Antibody variants against the potassium binding protein Kbp

How does an antibody hold a surface made largely of polar, charged loops? Water already satisfies such groups, so a binder must replace the hydrogen bonds it displaces while finding some nonpolar surface to rest against. That is the problem at this site on Kbp, a potassium binding protein from Pseudomonadota.

Here is the target: MGLFNFVKEAGEKLWDAVHGSDDQSKKLQEHINKLGLPGAENVNVKVEDGKAVVTGEGLSQELKEKILIAAGNVAGITAVDDQIKTTQSEPEARFYQVKKGDTLSAISKEMYGDANQYNKIFEANKPMLTSVDKIYPGQTLRIPQ

And here is our starting antibody Fv: VH: QVQLQESGPGLVKPSETLSLTCTVSGFSIDDYNWHWVRQAPGKGLEWLGVINFIGTTFYNTPFTSRLTISVDTSKNQFSLKLSSVTAADTAVYYCARLEDMTFDHWGQGTLVTVSS VL: EIVLTQSPDFQSVTPKEKVTITCRASQSVNSILHWYQQKPDQSPKLLIKHASTLASGIPSRFSGSGSGTDFTLTINSLEAEDAATYYCQQSLGYPYTFGQGTKLEIK

Backbone model:
Amino acid sequence: MGLFNFVKEAGEKLWDAVHGSDDQSKKLQEHINKLGLPGAENVNVKVEDGKAVVTGEGLSQELKEKILIAAGNVAGITAVDDQIKTTQSEPEARFYQVKKGDTLSAISKEMYGDANQYNKIFEANKPMLTSVDKIYPGQTLRIPQ
Amino acid sequence: QVQLQESGPGLVKPSETLSLTCTVSGFSIDDYNWHWVRQAPGKGLEWLGVINFIGTTFYNTPFTSRLTISVDTSKNQFSLKLSSVTAADTAVYYCARLEDMTFDHWGQGTLVTVSS
Amino acid sequence: EIVLTQSPDFQSVTPKEKVTITCRASQSVNSILHWYQQKPDQSPKLLIKHASTLASGIPSRFSGSGSGTDFTLTINSLEAEDAATYYCQQSLGYPYTFGQGTKLEIK
């Protein structure tokens, strides 16, 4: 379990200033459910003061990591508290915060020493990423081994 | 079909601002990253900058102080403004779509001449 | 900034001959290197993507090879319509850069 930091200003815009914590929690839950990730139906999210608390059981490490970045890449979220229990010990991915001027190929070169592995990063962030070209500053990406 | 069309004044006076618009048809401007490239007469292609699908920009180093790229999603357009122009800014200006890390669609180009 | 240097700057070529154009990058771009064709008074057209993949609608006489810093565009059996200027371009990272161009003319 752990606390992950995210860029408040970056990400999907799911609510505005008039929404309270209960509405934010509902909208974030709908956002996660809408991704259609198999096995994510047991995940619950709650939002309080810019922190998303994510609970669930029976998830793979990969599915957990995708849910964490999907929750954290929402405008207004500064932290995600990982309370998901996974079913087995699996290797953890690295996380990378996108900087101005980054491309997936440049990130791949930095993280793997090989720019040609950018599709590996793309696949590791589906369905949140819809194209290898669609990343933005402040976005957190999952960098698989 | 995706089509890109540059528009704007073909003649700009020195020290003034060059302003161009690229109109996109066939796709939503929110779905791609959009670039400006120019070519001085008889010279090679020069990349100017990009505006991404959420409005974040990156400009080539020589242009960081003079270049502004913006998007108007309601009109499905993106635009270029280059301030304080000189004769060296005389070029054909192209807008282009990036797809799978390549420029797969280009506008027809518009010549802008900087002359007093 | 990644500098791309093409060779030659200019080449006059007989139809049906093989043409080779090179592009050298100042640092490795792995395979994130593309080729464009520009005919007089026209917009650039994508020929080769990711070093070696033929773009849609491009004749099979065009091919690309290389990775890292050294890349080659080959035209097997040149046709008159291939008279154009050719550019390599990298999109590894910003700023994107083009080679200076190689102009091909038909003898």
């Amino acid at each position: 379990m752990g606390l992950f930091n995210f860029v408040k200003e970056a990400g999907e815009k799911l609510w505005d200033a008039v929404h309270g914590s209960d509405d934010q929690s509902k909208k974030l839950q709908e956002h996660i459910n809408k991704l259609g990730l198999p096995g994510a139906e047991n995940v619950n999210v709650k939002v309080e003061d810019g922190k998303a608390v994510v609970t669930g059981e029976g998830l793979s490490q990969e599915l957990k990591e995708k849910i964490l970045i999907a929750a954290g890449n929402v405008a207004g979220i500064t932290a995600v508290d990982d309370q998901i229990k996974t079913t087995q010990s699996e290797p953890e991915a690295r996380f990378y915060q996108v900087k101005k001027g980054d491309t997936l190929s440049a990130i791949s070169k930095e993280m793997y020493g090989d720019a040609n592995q950018y599709n590996k990063i793309f696949e590791a962030n589906k369905p949140m990423l819809t194209s290898v070209d669609k990343i933005y500053p402040g976005q957190t990406l999952r960098i698989p081994q | 079909q995706v089509q890109l069309q540059e528009s704007g004044p073909g003649l700009v006076k020195p020290s003034e601002t060059l302003s161009l618009t690229c109109t996109v048809s066939g796709f939503s401007i929110d779905d791609y990253n959009w670039h400006w490239v120019r070519q001085a007469p008889g010279k090679g292609l020069e990349w100017l900058g990009v505006i991404n699908f959420i409005g974040t920009t990156f400009y080539n180093t020589p242009f960081t102080s003079r270049l502004t790229i913006s998007v108007d999603t309601s009109k499905n357009q993106f635009s270029l403004k280059l301030s304080s122009v000189t004769a060296a800014d005389t070029a054909v200006y192209y807008c282009a779509r990036l797809e799978d890390m390549t420029f797969d669609h280009w506008g027809q180009g518009t010549l802008v001449t900087v002359s007093s | 900034e990644i500098v791309l240097t093409q060779s030659p700057d200019f080449q006059s070529v007989t139809p049906k001959e093989k043409v080779t154009i090179t592009c050298r990058a100042s640092q490795s771009v792995n395979s994130i290197l593309h080729w464009y064709q520009q005919k007089p008074d026209q917009s650039p057209k994508l020929l080769i993507k990711h070093a070696s993949t033929l773009a849609s609608g491009i004749p099979s006489r065009f091919s690309g090879s290389g990775s890292g810093t050294d890349f080659t565009l080959t035209i097997n059996s040149l046709e008159a319509e291939d008279a154009a200027t050719y550019y390599c371009q990298q999109s590894l990272g910003y700023p994107y850069t083009f080679g200076q161009g190689t102009k091909l003319e038909i003898k």

Structures and binding changes alike come from computation, not from the lab. Numbering runs sequentially along each chain rather than by an antibody scheme. Each candidate is made from, and compared with, the best design so far, which we call the parent.

Candidate 1. We begin with heavy-chain Ile54Trp and Asp100Lys, plus light-chain Leu92Ser. On this prediction, they would leave binding about the same. The tryptophan keeps isoleucine's contact with Kbp's Tyr136 and adds its Gly11. The lysine retains a backbone hydrogen bond to Kbp's Asp133 and reaches its Val132. The serine preserves the backbone bonds to the target's Thr103, Ser105 and Ala106, but gives up leucine's packing against Ser105 and Lys109. Heavy-chain Leu98 also loses touch with Kbp's Asp133. Gains and losses may cancel, and we keep the parent.

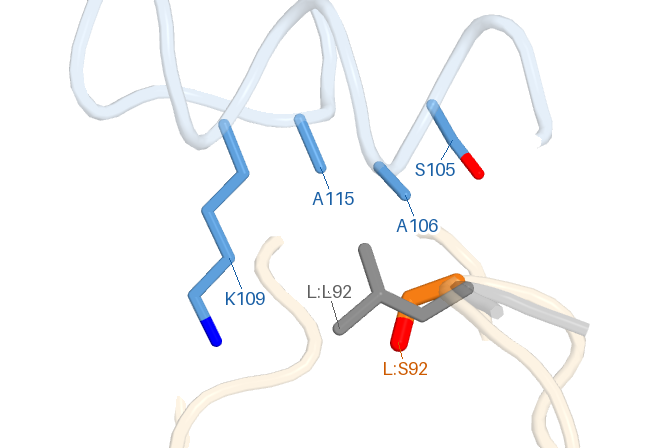
Light-chain Leu92Ser, with the old side chain gray and the new one orange, beside Kbp's Ser105, Ala106, Lys109 and Ala115 in blue. Dashes in these pictures mark polar contacts in a single prediction; some don't hold up in repeat predictions, and the text doesn't count them.

Candidate 2. If heavy-chain Ile54Phe is made along with light-chain Ser28Leu and Ser31Asn, the antibody is predicted to bind far worse. In the parent, the isoleucine lies against Kbp's Tyr136, and the serines hydrogen-bond to its Lys109 and Asn116, respectively. The variant has no reliable pose, so we cannot tell which change is responsible.

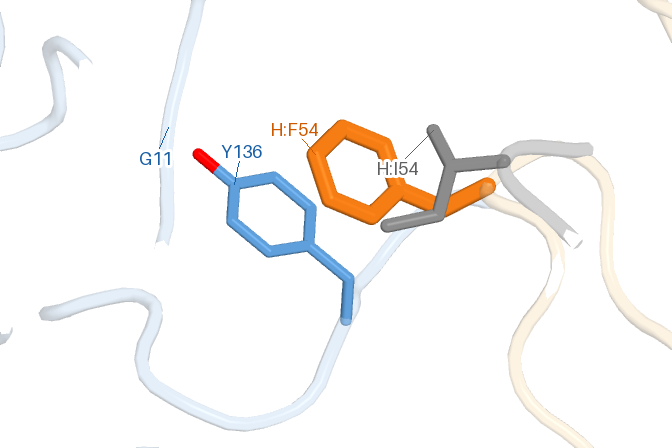
Heavy-chain Ile54Phe, with Kbp's Gly11 and Tyr136.

Candidate 3. What heavy-chain Ile54Arg does to predicted binding is weaken it greatly. This time one change stands alone. A nonpolar side chain in CDR-H2, resting on Kbp's Tyr136, becomes long and charged. Its new contacts are uncertain, but since tryptophan is tolerated in the first candidate, charge seems a likelier problem than size.

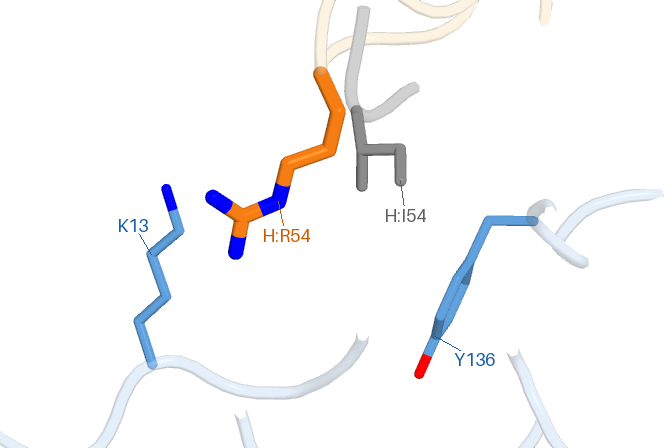
Heavy-chain Ile54Arg laid onto the parent's pose, near Kbp's Lys13 and Tyr136.

Candidate 4. Heavy-chain Thr56Trp and Phe58Gln, with light-chain Tyr96Ser, appear to have little effect on modelled binding. The tryptophan sits on Kbp's Pro137, as threonine does. The glutamine trades ring packing on the target's Gly101 for a hydrogen bond to that backbone, and leans on its Lys100. The serine loses tyrosine's faint contact with Kbp's Thr103. Elsewhere, heavy-chain Asp100 gains a hydrogen bond to the target's Tyr118, while light-chain Asn30 and Ser91 lose theirs. The rearrangement brings no clear advantage, and the parent stays.

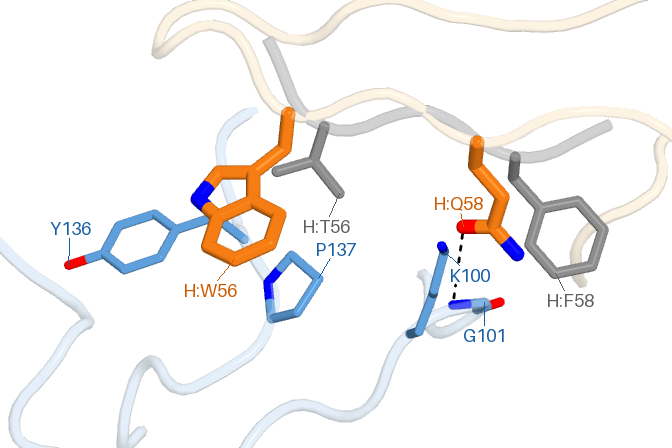
Heavy-chain Phe58Gln and Thr56Trp, with Kbp's Lys100, Gly101, Tyr136 and Pro137.

Candidate 5. Adding heavy-chain Met101Phe is expected to make binding far weaker. This CDR-H3 methionine fits against Kbp's Ser105 and Tyr118, while its backbone bonds to the target's Asp133. Phenylalanine is also nonpolar, but a rigid ring may not fit where a flexible chain does. Without a dependable pose, that remains an inference.

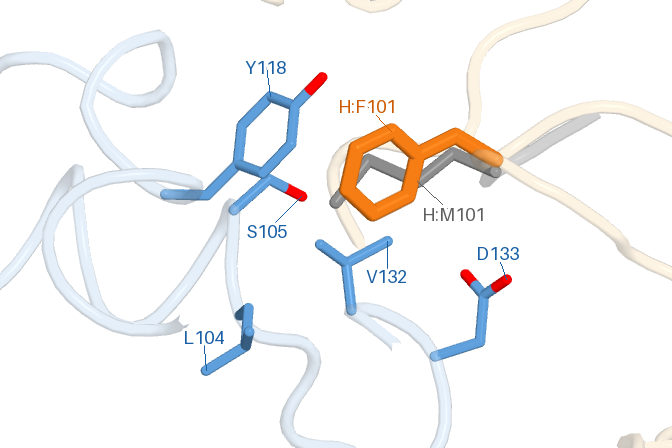
Heavy-chain Met101Phe laid onto the parent's pose, among Kbp's Leu104, Ser105, Tyr118, Val132 and Asp133.

Candidate 6. The variant with heavy-chain Ile54Phe and Met101Asp and light-chain Tyr94Gln is computed to bind far worse. The aspartate puts a charge where methionine meets Kbp's Ser105 and Tyr118, and the glutamine removes a ring covering its Gly101 and Thr103. Either could be costly, as could the change beside the target's Tyr136, but no settled structure separates them.

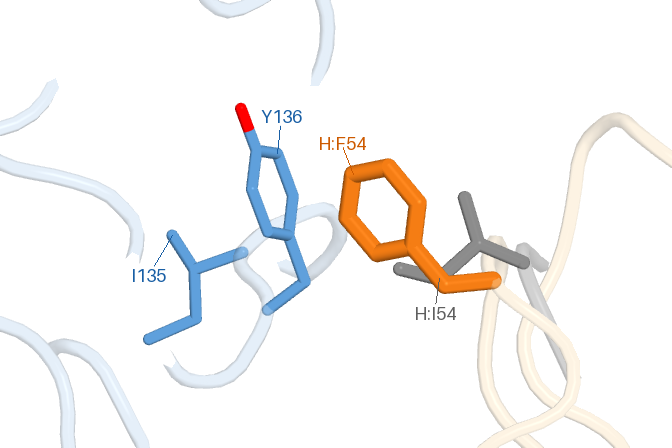
Heavy-chain Ile54Phe laid onto the parent's pose, beside Kbp's Ile135 and Tyr136.

Candidate 7. Next come heavy-chain Asn52Trp, Ile54Val and Asp100Arg. On this prediction, they would make binding far weaker. In the parent, the asparagine only grazes Kbp's Ile135, Tyr136 and Pro137, the isoleucine rests on that tyrosine, and the aspartate's backbone bonds to the target's Asp133. Tryptophan might crowd the loop, or valine fall short, but the variant's placement is uncertain. Lysine is tolerated at heavy-chain 100 in the first candidate, so positive charge alone is a poor explanation.

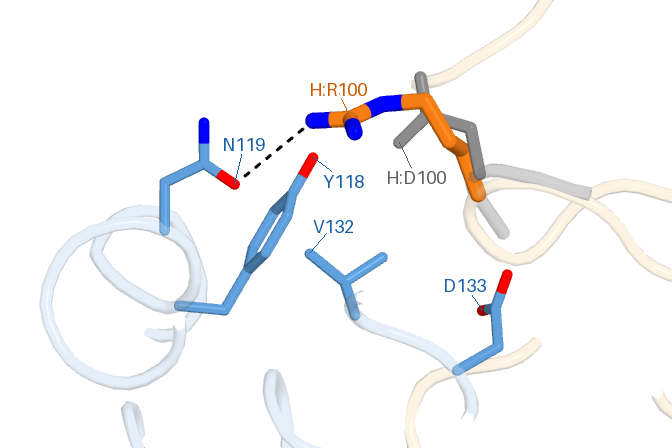
Heavy-chain Asp100Arg, with Kbp's Tyr118, Asn119, Val132 and Asp133.

Candidate 8. If we make heavy-chain Phe53Gly and Thr56Ala with light-chain Tyr94Ser, the antibody is expected to bind far worse. Each change trims a packing side chain: phenylalanine on Kbp's Lys134 and Ile135, threonine on its Pro137, and tyrosine on its Gly101 and Thr103. No convincing complex emerges, perhaps because too much contact surface goes at once.

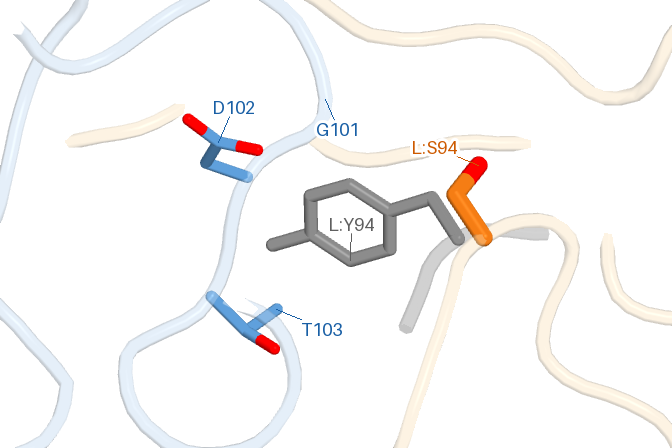
Light-chain Tyr94Ser laid onto the parent's pose, by Kbp's Gly101, Asp102 and Thr103.

Candidate 9. What heavy-chain Phe53Tyr and light-chain Leu92Val and Tyr94Phe do to computed binding is weaken it sharply. One ring gains a hydroxyl near Kbp's Lys134 and Ile135, another loses one near its Gly101 and Thr103, and the side chain meeting its Ser105 and Lys109 gets shorter. These look like conservative changes, and with no trustworthy pose, the contacts do not explain so large a drop.

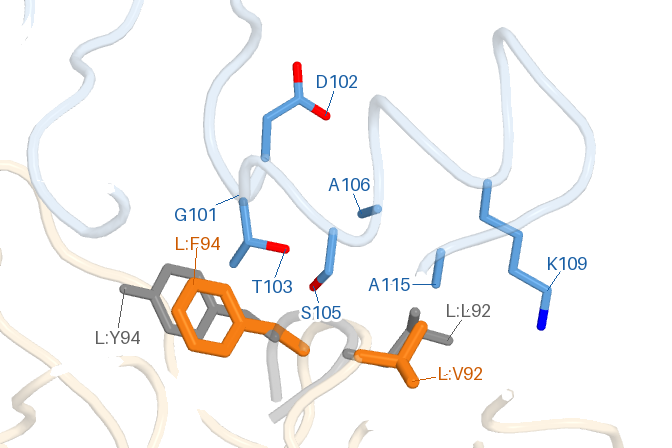
Light-chain Leu92Val and Tyr94Phe, with Kbp residues including Gly101, Thr103, Ser105 and Lys109.

Candidate 10. Light-chain Asn30Gly appears to improve predicted binding greatly. The asparagine, in CDR-L1, hydrogen-bonds to Kbp's Asp114 and presses against that residue and Ala115. Glycine merely brushes the target's Ala115 and Asn116. Meanwhile, light-chain Gln27 gains a hydrogen bond to Kbp's Lys109, light-chain Leu92 stops packing against that lysine, and light-chain Ser91 loses its backbone bond to Kbp's Ser105. Why would giving up contacts help? Glycine takes little room and permits unusual backbone angles, so it may let the loop settle with less strain. This becomes the parent.

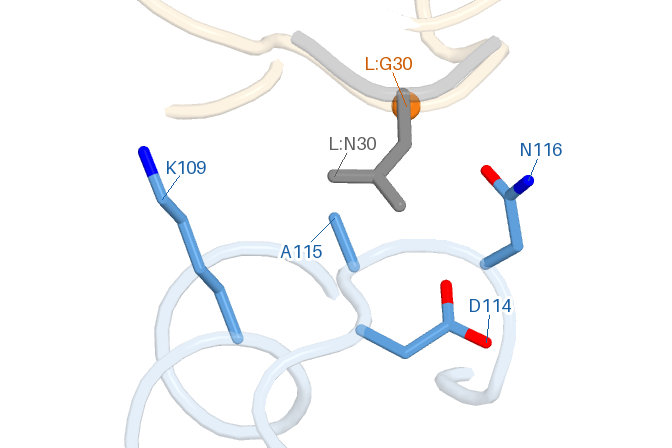
Light-chain Asn30Gly, with Kbp's Lys109, Asp114, Ala115 and Asn116.

Candidate 11. Adding light-chain Gly30Leu, Ser31Asp and Ile32Trp should make modelled binding far weaker. Leucine puts a side chain back where we have just removed one. Aspartate replaces the serine bonded to Kbp's Asn116, and tryptophan replaces the isoleucine against its Ser105 and Tyr118. Crowding is plausible, though no firm pose confirms it.

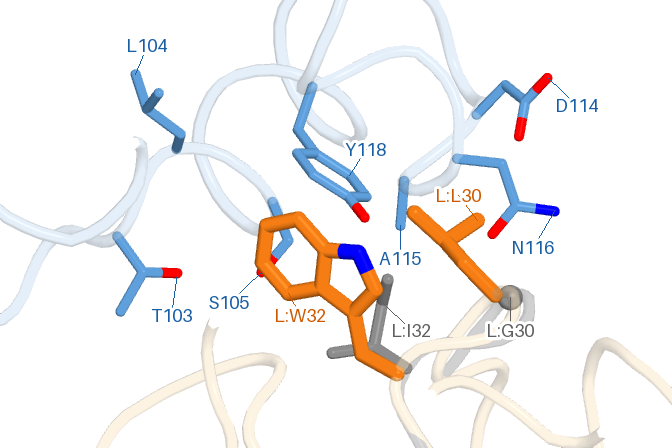
Light-chain Ile32Trp and Gly30Leu laid onto the parent's pose, with Kbp residues including Ser105, Ala115, Asn116 and Tyr118.

Candidate 12. The variant with heavy-chain Asn33Arg and Ile54Leu and light-chain His50Leu is predicted to bind far worse. The asparagine, in CDR-H1, hydrogen-bonds to the backbone of Kbp's Asp133, a geometry the much longer arginine may not match. But the isoleucine on the target's Tyr136 changes too, as does the histidine skimming its Tyr118. The variant cannot be placed reliably, so the cause stays open.

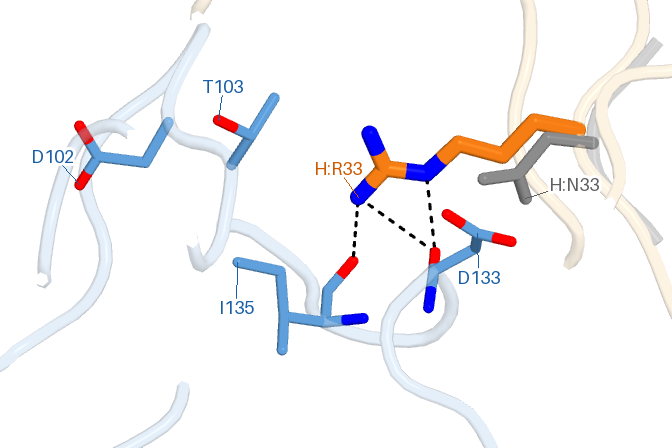
Heavy-chain Asn33Arg, with Kbp's Asp102, Thr103, Asp133 and Ile135.

Candidate 13. On this prediction, light-chain Ser31Phe would make binding weaker. Serine bonds to Kbp's Asn116 through both backbone and side chain. Phenylalanine keeps the backbone bond and exchanges the other for packing against the target's Asn116 and Tyr118. A rigid, nonpolar ring may suit this polar spot poorly, despite the added contact. We keep the parent.

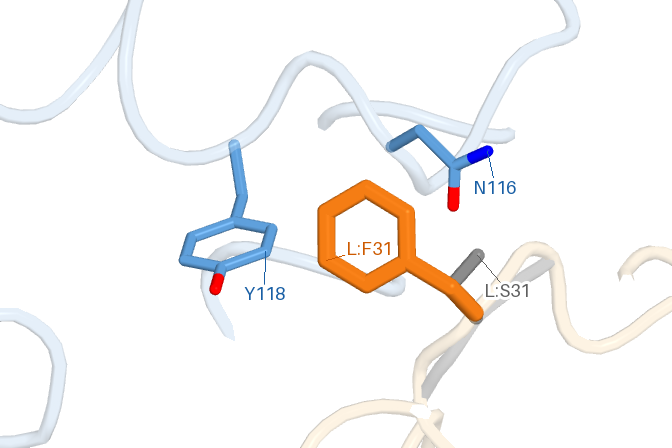
Light-chain Ser31Phe, beside Kbp's Asn116 and Tyr118.

Candidate 14. If heavy-chain Thr56Ile is made with light-chain Val29Ile and Ser31Arg, the antibody is predicted to bind better. The heavy-chain isoleucine keeps threonine's contact with Kbp's Pro137 and may offer that ring a more nonpolar partner. The light-chain isoleucine, like valine, scarcely reaches the target's Ala115. The arginine keeps the backbone bond to Kbp's Asn116 and lies against it, without serine's side-chain bond. We cannot credit any one change, and all three go into the new parent.

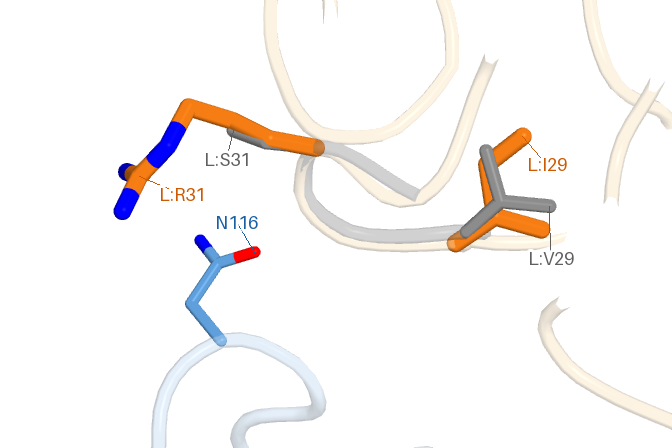
Light-chain Ser31Arg and Val29Ile, with Kbp's Asn116.

Candidate 15. What heavy-chain Thr57Pro and Phe58Tyr and light-chain Arg31Ser do to predicted binding is strengthen it. Serine restores the side-chain hydrogen bond to Kbp's Asn116. Tyrosine covers the target's Lys100 and Gly101, as phenylalanine does in this parent, and proline, like threonine, has only a glancing contact with that lysine. The restored bond may help, or proline may stiffen the backbone, but neither is tested alone. All three changes are carried forward.

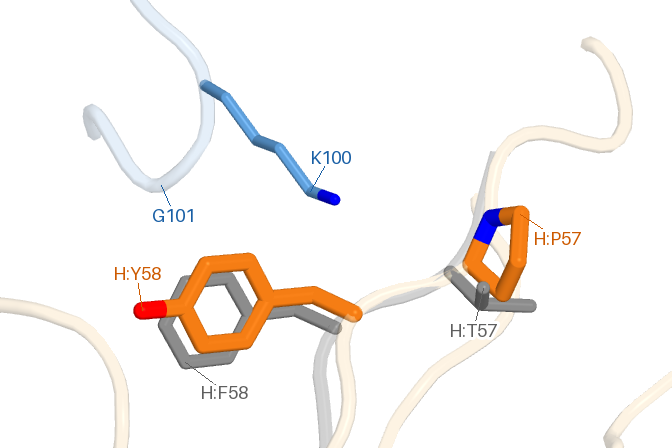
Heavy-chain Phe58Tyr and Thr57Pro, with Kbp's Lys100 and Gly101.

That last candidate is the best overall, with a confidently modelled interface and far better predicted binding than the start. It carries heavy-chain Thr56Ile, Thr57Pro and Phe58Tyr, and light-chain Val29Ile and Asn30Gly.

Here is its sequence: VH: QVQLQESGPGLVKPSETLSLTCTVSGFSIDDYNWHWVRQAPGKGLEWLGVINFIGIPYYNTPFTSRLTISVDTSKNQFSLKLSSVTAADTAVYYCARLEDMTFDHWGQGTLVTVSS VL: EIVLTQSPDFQSVTPKEKVTITCRASQSIGSILHWYQQKPDQSPKLLIKHASTLASGIPSRFSGSGSGTDFTLTINSLEAEDAATYYCQQSLGYPYTFGQGTKLEIK

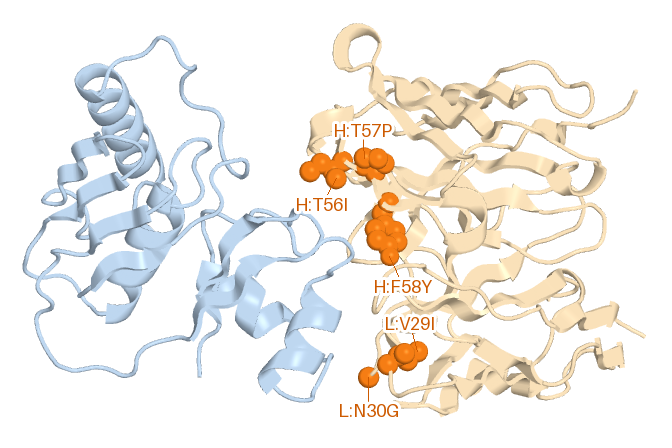
The whole final complex, with Kbp pale blue, the antibody pale orange, and side chains that differ from the start as orange spheres.

So what does Kbp want from a binder? The predictions favor hydrogen bonds, many made through backbone, surrounded by well-fitted packing. Heavy-chain Asn33 and the backbones of heavy-chain Asp100 and Met101 converge on the target's Asp133. Light-chain Gln27 and Ser28 hold its Lys109, light-chain Ser31 its Asn116, and the backbone of light-chain Leu92 its Thr103 and Ser105.

For packing, they favor flexible methionine at heavy-chain 101 and a nonpolar side chain at heavy-chain 54. The best design also keeps rings at heavy-chain 53 and light-chain 94, and isoleucine at light-chain 32, though these are only varied in combination. Heavy-chain 56 and 58 accept more variety. The clearest single gain comes from glycine at light-chain 30, next to a small polar residue at 31. The predictions argue against arginine at heavy-chain 54, against phenylalanine at heavy-chain 101 or light-chain 31, and against stripping several packing side chains at once.